User: The target is the RNase III domain of Ribonuclease 3 from Lactococcus lactis subsp. lactis.

Target sequence: QKKLKNDYGLVFNDEDLLKTAFTHSSFTNEERLPKIANNERLEFLGDVALSLVISDYLYRTYPEKLEGELSKMRSSIVRTESLANFSRSCGFGEFLRLGHGEEKMGGRDRETTLENLFEAFLGALFIDQG

Starting nanobody, numbered sequentially along its chain: QWQLVESGGGLVQAGGSLRLSCTASGFTFPILAMGWYRQTAGNEREWVALIGYAGDAIYADSVKGRFTISRDNAKNTVYLQMNSLKPEDTAVYYCTAELLILSTFSLRDYWGQGTPVTVSS

Structure prediction before any mutation:
């Protein structure tokens, strides 16, 4: 997308992967698309990928901190509200494909939806960029 | 250009209080967390506190109960309320921001210039 290039200098090699990351399950259900075309698998990957990146940083930056403290630090960073607000600040919600029912229920602005969107985007980024 | 601008440092008597602030601007990537470190002369920097975007805060044992970190996301500003100050708290206090760099998918920390705090006995 042009926004990613303009704001972050980021160009996806696989635009279909990016499209999948922005496809909510309500959209694939409504359009009778395969479930694999929604963003849930990318969300699964992105959750772990983000945790790994944060854990790697914390491990390297705080070599004298015990595991318990590192876990608390990581949890404070990856809270649902945090990730949802990152989606909002990046303007990702506008590009999310939702089914009509989900749209009417306010899904585009829901914290869990926006958190999952951010994680799915990171999953796609991880695959596309290495 | 990104900036981290600290303020609020100064000289204070033991037992007193200071409030440090740090405003982040010009960052193009998500700021995952902000925090404070301090450095005394001749020593390595020491972590003081960290706060995530949602307001979850974690403190070094040496300041727990005396210092409070808070964040105003609308202003991209983090605060460190330092109460019951001791001469041992004398240091240069540095604001930090931890960003997720999307283009490299990595975390990177950024540092302010520091604001000196002197606690006299």
């Amino acid at each position: 997308q042009k926004k990613l290039k303009n704001d972050y200098g980021l160009v996806f090699n696989d635009e279909d992967l990016l499209k999948t990351a922005f496809t909510h399950s309500s959209f694939t259900n409504e359009e009778r698309l395969p479930k694999i075309a929604n963003n849930e698998r990318l969300e699964f990957l992105g959750d772990v990928a983000l945790s790994l990146v944060i854990s790697d940083y914390l491990y390297r930056t705080y070599p004298e901190k015990l595991e318990g403290e590192l876990s608390k630090m990581r949890s404070s960073i990856v809270r649902t509200e945090s990730l949802a607000n990152f989606s909002r600040s990046c303007g990702f919600g506008e590009f999310l494909r939702l089914g009509h029912g989900e749209e009417k229920m306010g899904g585009r602005d829901r914290e869990t939806t926006l958190e999952n969107l951010f994680e799915a985007f990171l999953g796609a980024l991880f695959i596309d960029q290495g | 250009q990104w900036q981290l601008v600290e303020s609020g440092g100064g000289l204070v008597q033991a037992g007193g209080s200071l409030r440090l602030s740090c405003t982040a601007s010009g960052f193009t990537f998500p700021i995952l967390a902000m925090g404070w470190y301090r450095q005394t002369a001749g020593n390595e920097r020491e972590w003081v506190a960290l706060i995530g975007y949602a307001g979850d805060a974690i403190y070094a044992d040496s300041v727990k109960g005396r210092f409070t970190i808070s964040r105003d996301n609308a202003k991209n500003t983090v605060y460190l309320q330092m109460n019951s100050l001791k001469p041992e708290d004398t240091a240069v206090y540095y604001c930090t921001a931890e960003l997720l760099i999307l283009s490299t998918f990595s975390l990177r920390d950024y540092w302010g210039q520091g604001t000196p705090v002197t606690v006299s006995s």

Advisor: Every structure and binding effect discussed here is computed, not measured.

User: Identify the impact on binding of changing the binder's leucine 107 to valine. This CDR3 leucine rests against the target's Ile54 and Tyr57.

Advisor: Predicted binding strength increases, and this variant becomes the template, the design that further replacements build on. Val107 keeps only the Tyr57 contact, so the contacts don't explain the gain. A β-branched hydrophobic side chain may sit better against this helix.

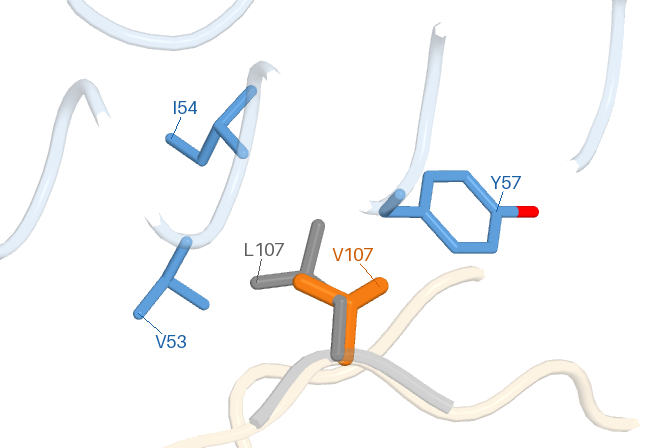
Leucine 107 to valine, with the old side chain gray, the new one orange, and target Val53, Ile54 and Tyr57 blue. In every panel, a dashed line is a polar contact in that particular model; some don't hold up in repeat predictions, and the text doesn't count them.

User: Is binding impaired by changing serine 103 to arginine in CDR3? The serine grazes target Tyr8 and Leu10.

Advisor: No, it's predicted to be preserved, and the template stays. Arg103 lies against Leu10, apparently adding little.

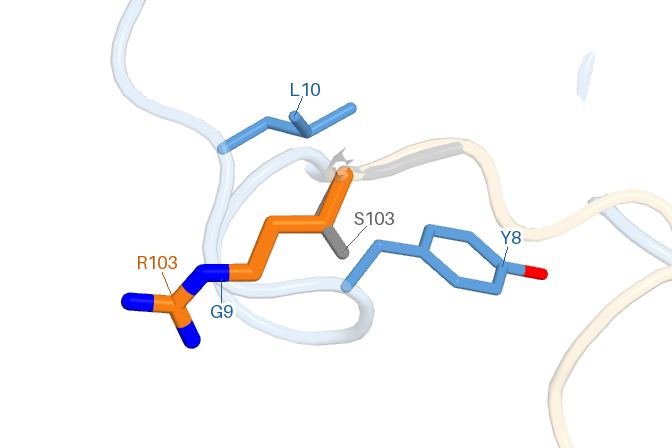
Serine 103 to arginine, beside target Tyr8, Gly9 and Leu10.

User: What consequence does changing threonine 28 to leucine and aspartate 56 to glutamine have? In CDR1, Thr28 brushes target Asp7 and Tyr8. In CDR2, Asp56 touches target Ser76 and forms a salt bridge with Arg79.

Advisor: Essentially none; modelled binding is unchanged, as is the template. Leu28 leans on Tyr8, while Gln56 keeps both neighbors without the salt bridge. Either both effects are small or they cancel.

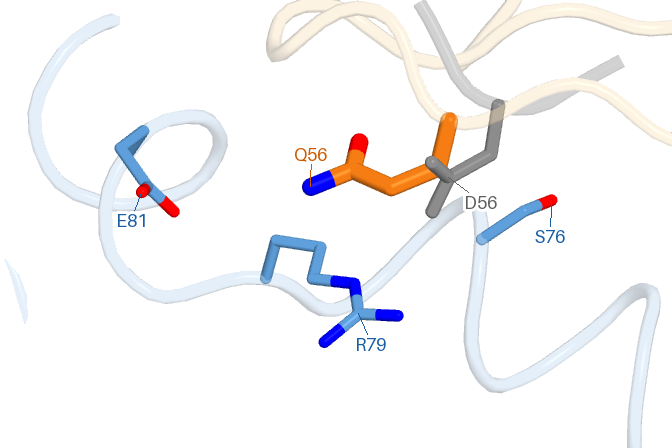
Aspartate 56 to glutamine, near target Ser76, Arg79 and Glu81.

User: Determine whether binding rises after changing only aspartate 56 to asparagine, next to target Ser76 and Arg79.

Advisor: No, it stays flat in the prediction, so the template holds. Asn56 touches both residues without a charge, suggesting that the salt bridge is dispensable.

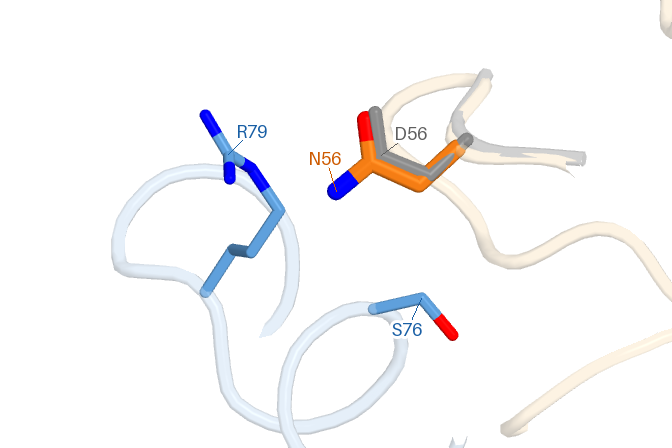
Aspartate 56 to asparagine, with target Ser76 and Arg79.

User: Identify the impact of changing phenylalanine 29 to methionine in CDR1 and leucine 102 to histidine in CDR3. Both original residues contact target Tyr8, and the leucine also meets Phe121.

Advisor: Computed binding strength decreases, and the pair is dropped. Met29 retains Tyr8. His102 touches target Tyr8 and Leu10 and hydrogen-bonds to the Tyr8 backbone, but leaves Phe121. Binder Trp47, Ile58 and Leu100 also lose contacts. A polar ring may suit this hydrophobic patch poorly, though either replacement could be responsible.

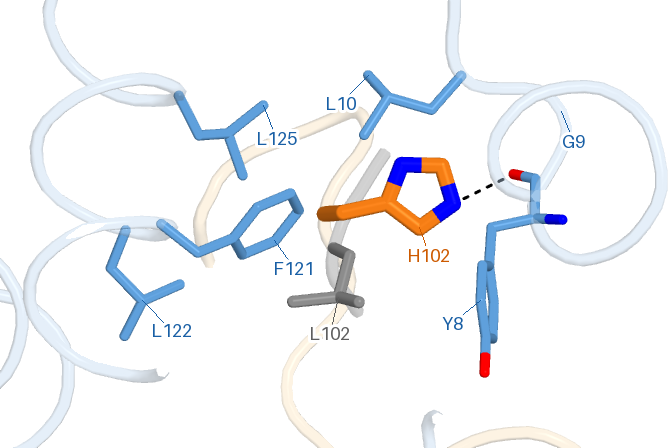
Leucine 102 to histidine, among target Tyr8, Leu10, Phe121 and Leu125.

User: Is binding impaired by changing valine 107 to asparagine, where the valine touches target Tyr57?

Advisor: Yes, it's predicted to be impaired, so valine stays. Asn107 keeps Tyr57 and hydrogen-bonds to the backbone of target Val53, which probably fails to repay the cost of stripping water from the amide.

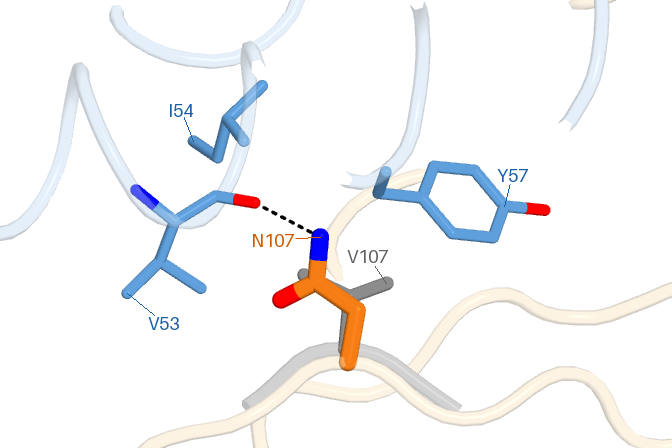
Valine 107 to asparagine, beside target Val53, Ile54 and Tyr57.

User: What follows from changing isoleucine 31 to leucine in CDR1 and serine 106 to phenylalanine in CDR3? The originals just skim target Phe86 and Val53, respectively.

Advisor: Modelled binding becomes weaker, and neither is kept. Both new side chains remain marginal, with Phe106 also grazing target Arg60. Elsewhere some contacts form, but binder Tyr53 loses a hydrogen bond to target Asn85, and binder Leu100 leaves target Phe118. The cause is unclear and may be indirect.

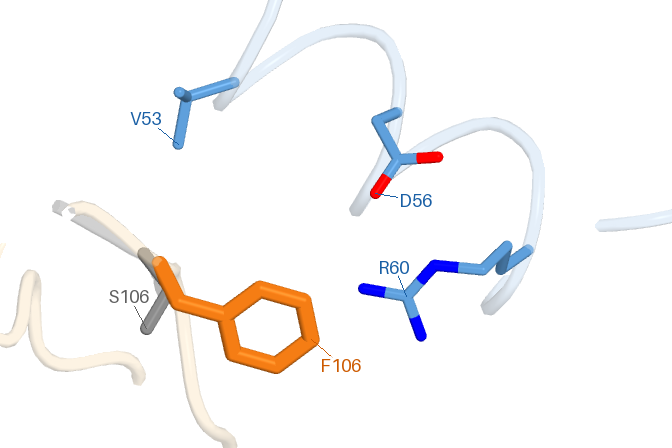
Serine 106 to phenylalanine, near the target's Val53, Asp56 and Arg60.

User: Determine whether binding rises after changing alanine 54 to glutamate and aspartate 56 to tyrosine in CDR2. Both originals touch target Arg79, and the aspartate also meets Ser76.

Advisor: No, predicted binding stays flat, and the template stands. Glu54 gains hydrogen bonds to the backbones of target Ser76 and Ser82 but approaches the like-charged Glu81. Tyr56 gives up the salt bridge and spreads over target Lys72, Met73 and Ser76. Gains and costs may balance.

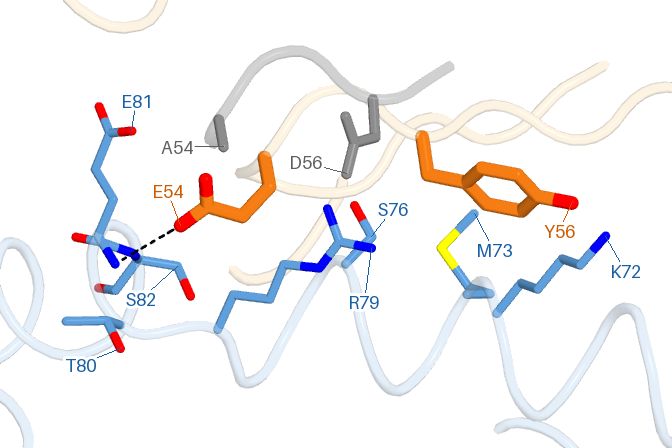
Alanine 54 to glutamate and aspartate 56 to tyrosine, with target Lys72, Met73, Ser76, Arg79, Glu81 and Ser82.

User: Identify the impact of changing isoleucine 31 to valine. The isoleucine hardly reaches target Phe86.

Advisor: Computed binding strength is unaffected, leaving the template as it is. Val31 is equally peripheral, which probably explains why.

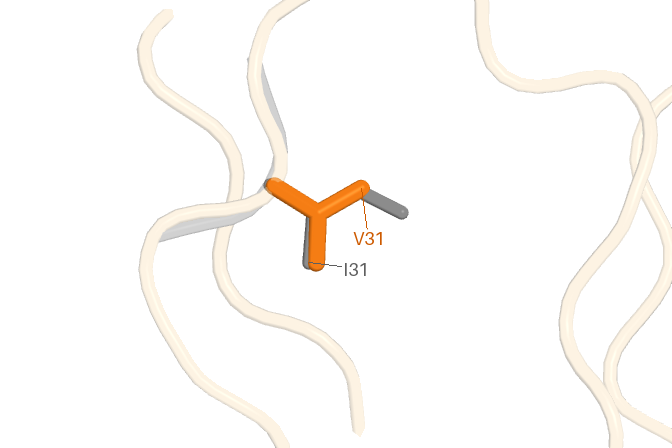
Isoleucine 31 to valine, with no target residue close enough to show.

User: Is binding impaired by changing serine 103 to glycine, at the fringe of target Tyr8 and Leu10?

Advisor: No, it's expected to be preserved, and the template keeps serine. Gly103 only brushes Leu10. With arginine also neutral, this side chain seems to matter little.

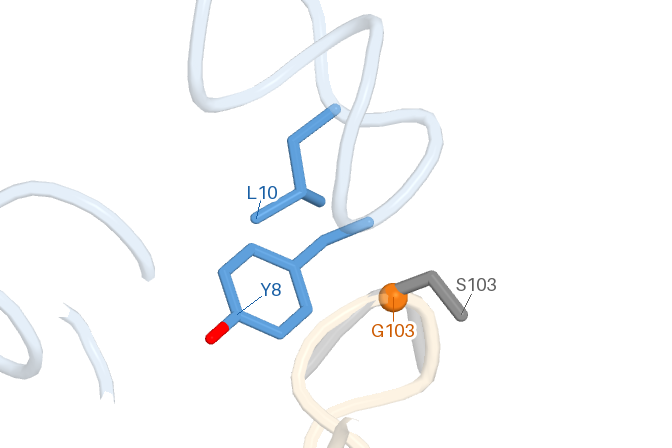
Serine 103 to glycine, near target Tyr8 and Leu10.

User: What consequence does changing aspartate 56 to glutamate and isoleucine 58 to valine have? In CDR2, the aspartate meets target Ser76 and Arg79, and the isoleucine meets Lys72 and Met73.

Advisor: Predicted binding is about unchanged, so neither is adopted. Glu56 maintains the salt bridge and Val58 keeps both partners, as might be expected of conservative replacements.

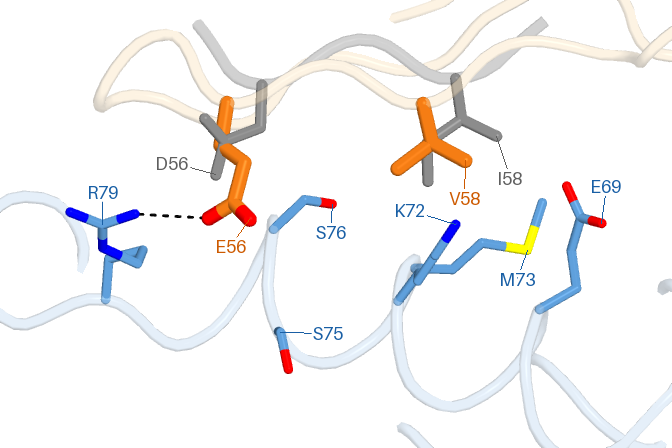
Aspartate 56 to glutamate and isoleucine 58 to valine, with target Lys72, Met73, Ser76 and Arg79.

User: Determine whether binding rises after changing alanine 33 to serine in CDR1 and leucine 102 to phenylalanine. The alanine grazes target Ile77, while the leucine contacts Tyr8 and Phe121.

Advisor: Yes, it's predicted to rise, and both enter the template. Ser33 still only grazes Ile77. Phe102 keeps the leucine's partners and adds target Cys90, Phe118 and Leu125, while binder Val107 gains target Val53 and Ile54. The larger ring plausibly fills a hydrophobic pocket, although its effect can't be separated from the serine's.

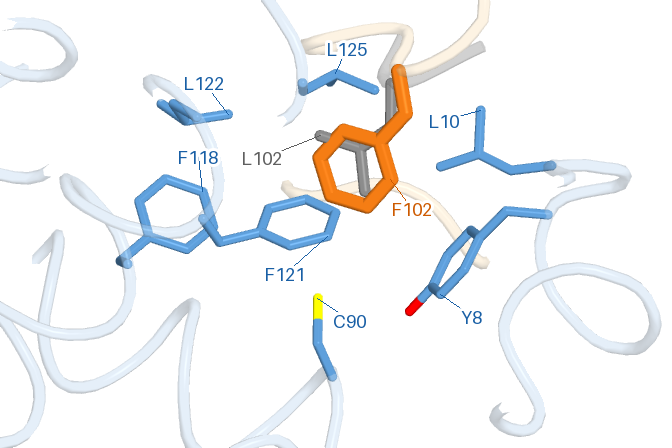
Leucine 102 to phenylalanine, among target Tyr8, Cys90, Phe118, Phe121 and Leu125.

User: Identify the impact of changing leucine 32 to glutamine and valine 107 to phenylalanine. The CDR1 leucine sits against target Ile77 and Phe86, and the valine against Val53, Ile54 and Tyr57.

Advisor: Modelled binding strength decreases sharply, and the template is retained. Gln32 puts a polar amide against the same hydrophobic residues, and Phe107 trades Val53 for Ile77. Burying the amide, crowding by the ring, or both could explain the drop.

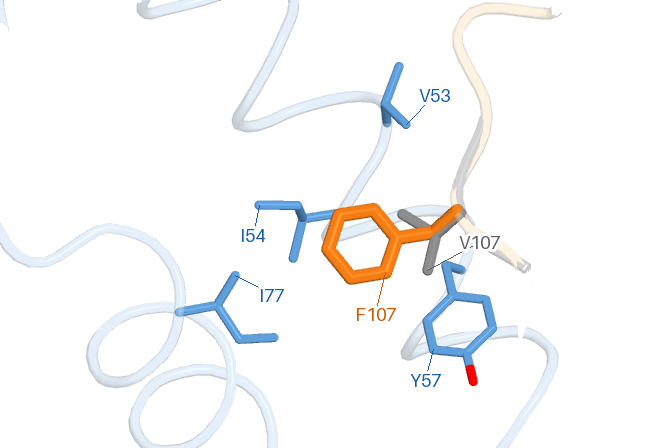
Valine 107 to phenylalanine, with target Val53, Ile54, Tyr57 and Ile77.

User: Is binding impaired by changing aspartate 56 to leucine? The aspartate touches target Ser76 and pairs with Arg79.

Advisor: No, computed binding is preserved, and the template stays. Leu56 rests on Ser76 and hydrogen-bonds to it through its own backbone. Again the charge appears unnecessary.

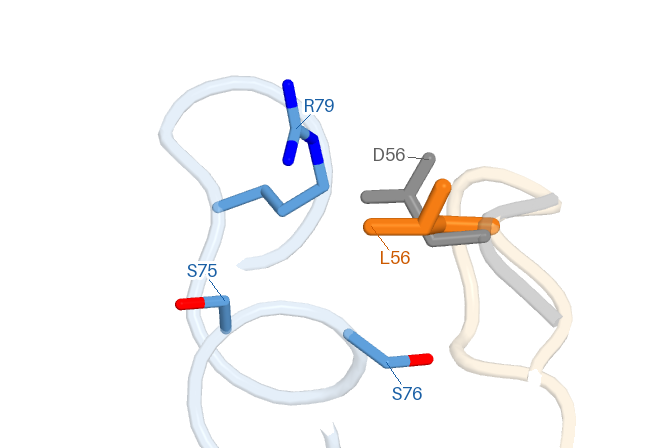
Aspartate 56 to leucine, beside target Ser75, Ser76 and Arg79.

User: What does changing valine 107 to isoleucine do to binding? The valine contacts target Val53, Ile54 and Tyr57.

Advisor: Predicted binding is much the same, so valine remains. Ile107 meets the same residues, consistent with a preference for β-branched hydrophobic side chains.

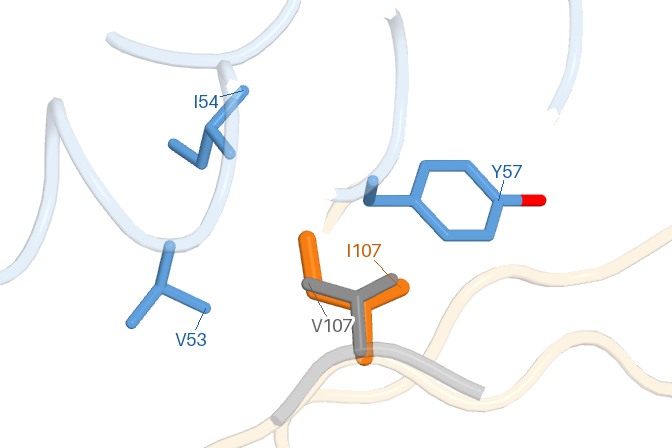
Valine 107 to isoleucine, against target Val53, Ile54 and Tyr57.

User: Determine whether binding rises after changing isoleucine 58 to phenylalanine. The isoleucine lies on target Lys72 and Met73.

Advisor: Yes, modelled binding rises, making this the template. Phe58 keeps both contacts and reaches target Ser76, to which binder Asp56 now hydrogen-bonds. The broad ring probably covers this helix better, outweighing contacts lost by binder Tyr37 and Val107.

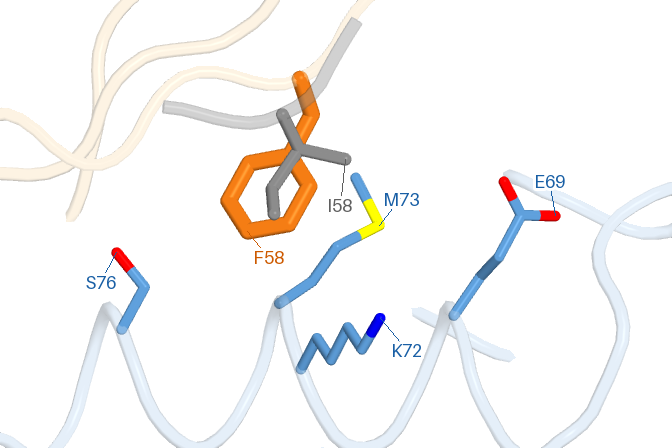
Isoleucine 58 to phenylalanine, with target Glu69, Lys72, Met73 and Ser76.

User: Identify the impact of changing alanine 54 to serine and phenylalanine 58 to valine. The alanine touches target Arg79, and the ring spans Lys72, Met73 and Ser76.

Advisor: Predicted binding strength decreases, so both are set aside. Ser54 adds a hydrogen bond to target Ser82, but Val58 falls short of Ser76, and binder Asp56 loses its hydrogen bond there. Removing the ring is a likely cause, given its advantage over isoleucine, though the serine may contribute.

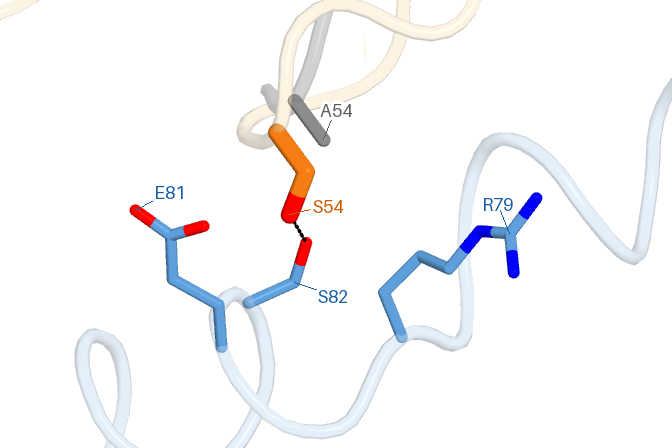
Alanine 54 to serine, near target Arg79, Glu81 and Ser82.

User: Is binding impaired by changing glycine 52 to serine in CDR2 and aspartate 109 to glutamine in CDR3? The originals lightly touch target Ser76 and Tyr57, respectively.

Advisor: Not at all; it's predicted to be enhanced, and both join the template. Ser52 nestles against Ser76 and hydrogen-bonds to it, while Gln109 hydrogen-bonds to Tyr57. Either or both may supply the gain, despite binder Tyr53 losing its hydrogen bond to target Asn85.

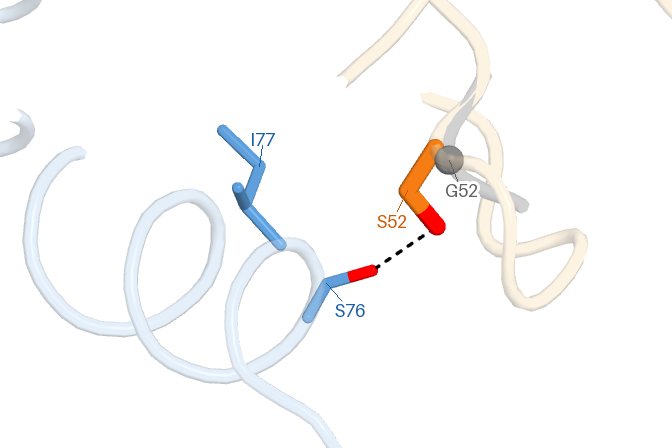
Glycine 52 to serine, beside target Ser76 and Ile77.

User: Which variant ranks highest overall?

Advisor: The current template, with far better predicted binding than the start and a confidently modelled interface. It carries Ser33, Ser52, Phe58, Phe102, Val107 and Gln109.

Its sequence: QWQLVESGGGLVQAGGSLRLSCTASGFTFPILSMGWYRQTAGNEREWVALISYAGDAFYADSVKGRFTISRDNAKNTVYLQMNSLKPEDTAVYYCTAELLIFSTFSVRQYWGQGTPVTVSS

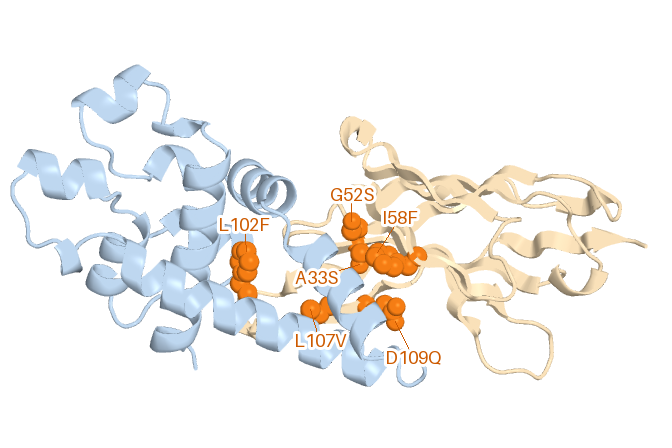
The whole final complex, with the target pale blue, the binder pale orange, and side chains that differ from the start as orange spheres.

User: What does this target want from a binder?

Advisor: The predictions favor hydrophobic coverage of its helices. In CDR3, that means phenylalanine at 102, among target Tyr8, Phe118, Phe121 and Leu125, and valine or isoleucine at 107, against target Tyr57. Binder Leu100 and Phe105, never varied, both meet target Leu122. In CDR1, Pro30 and Leu32 cover target Phe86, and in CDR2 an aromatic ring at 58 suits target Lys72, Met73 and Ser76.

They also favor, as a pair, serine at binder position 52 and glutamine at 109, hydrogen-bonding to target Ser76 and Tyr57. Binder positions 56 and 103 appear tolerant, and the salt bridge to target Arg79 seems optional.

The predictions argue against asparagine at binder position 107, even though it adds a hydrogen bond. With less certainty, because the replacements come in pairs, they disfavor polar residues at 32 and 102, phenylalanine at 106 or 107, and trading the ring at 58 for valine.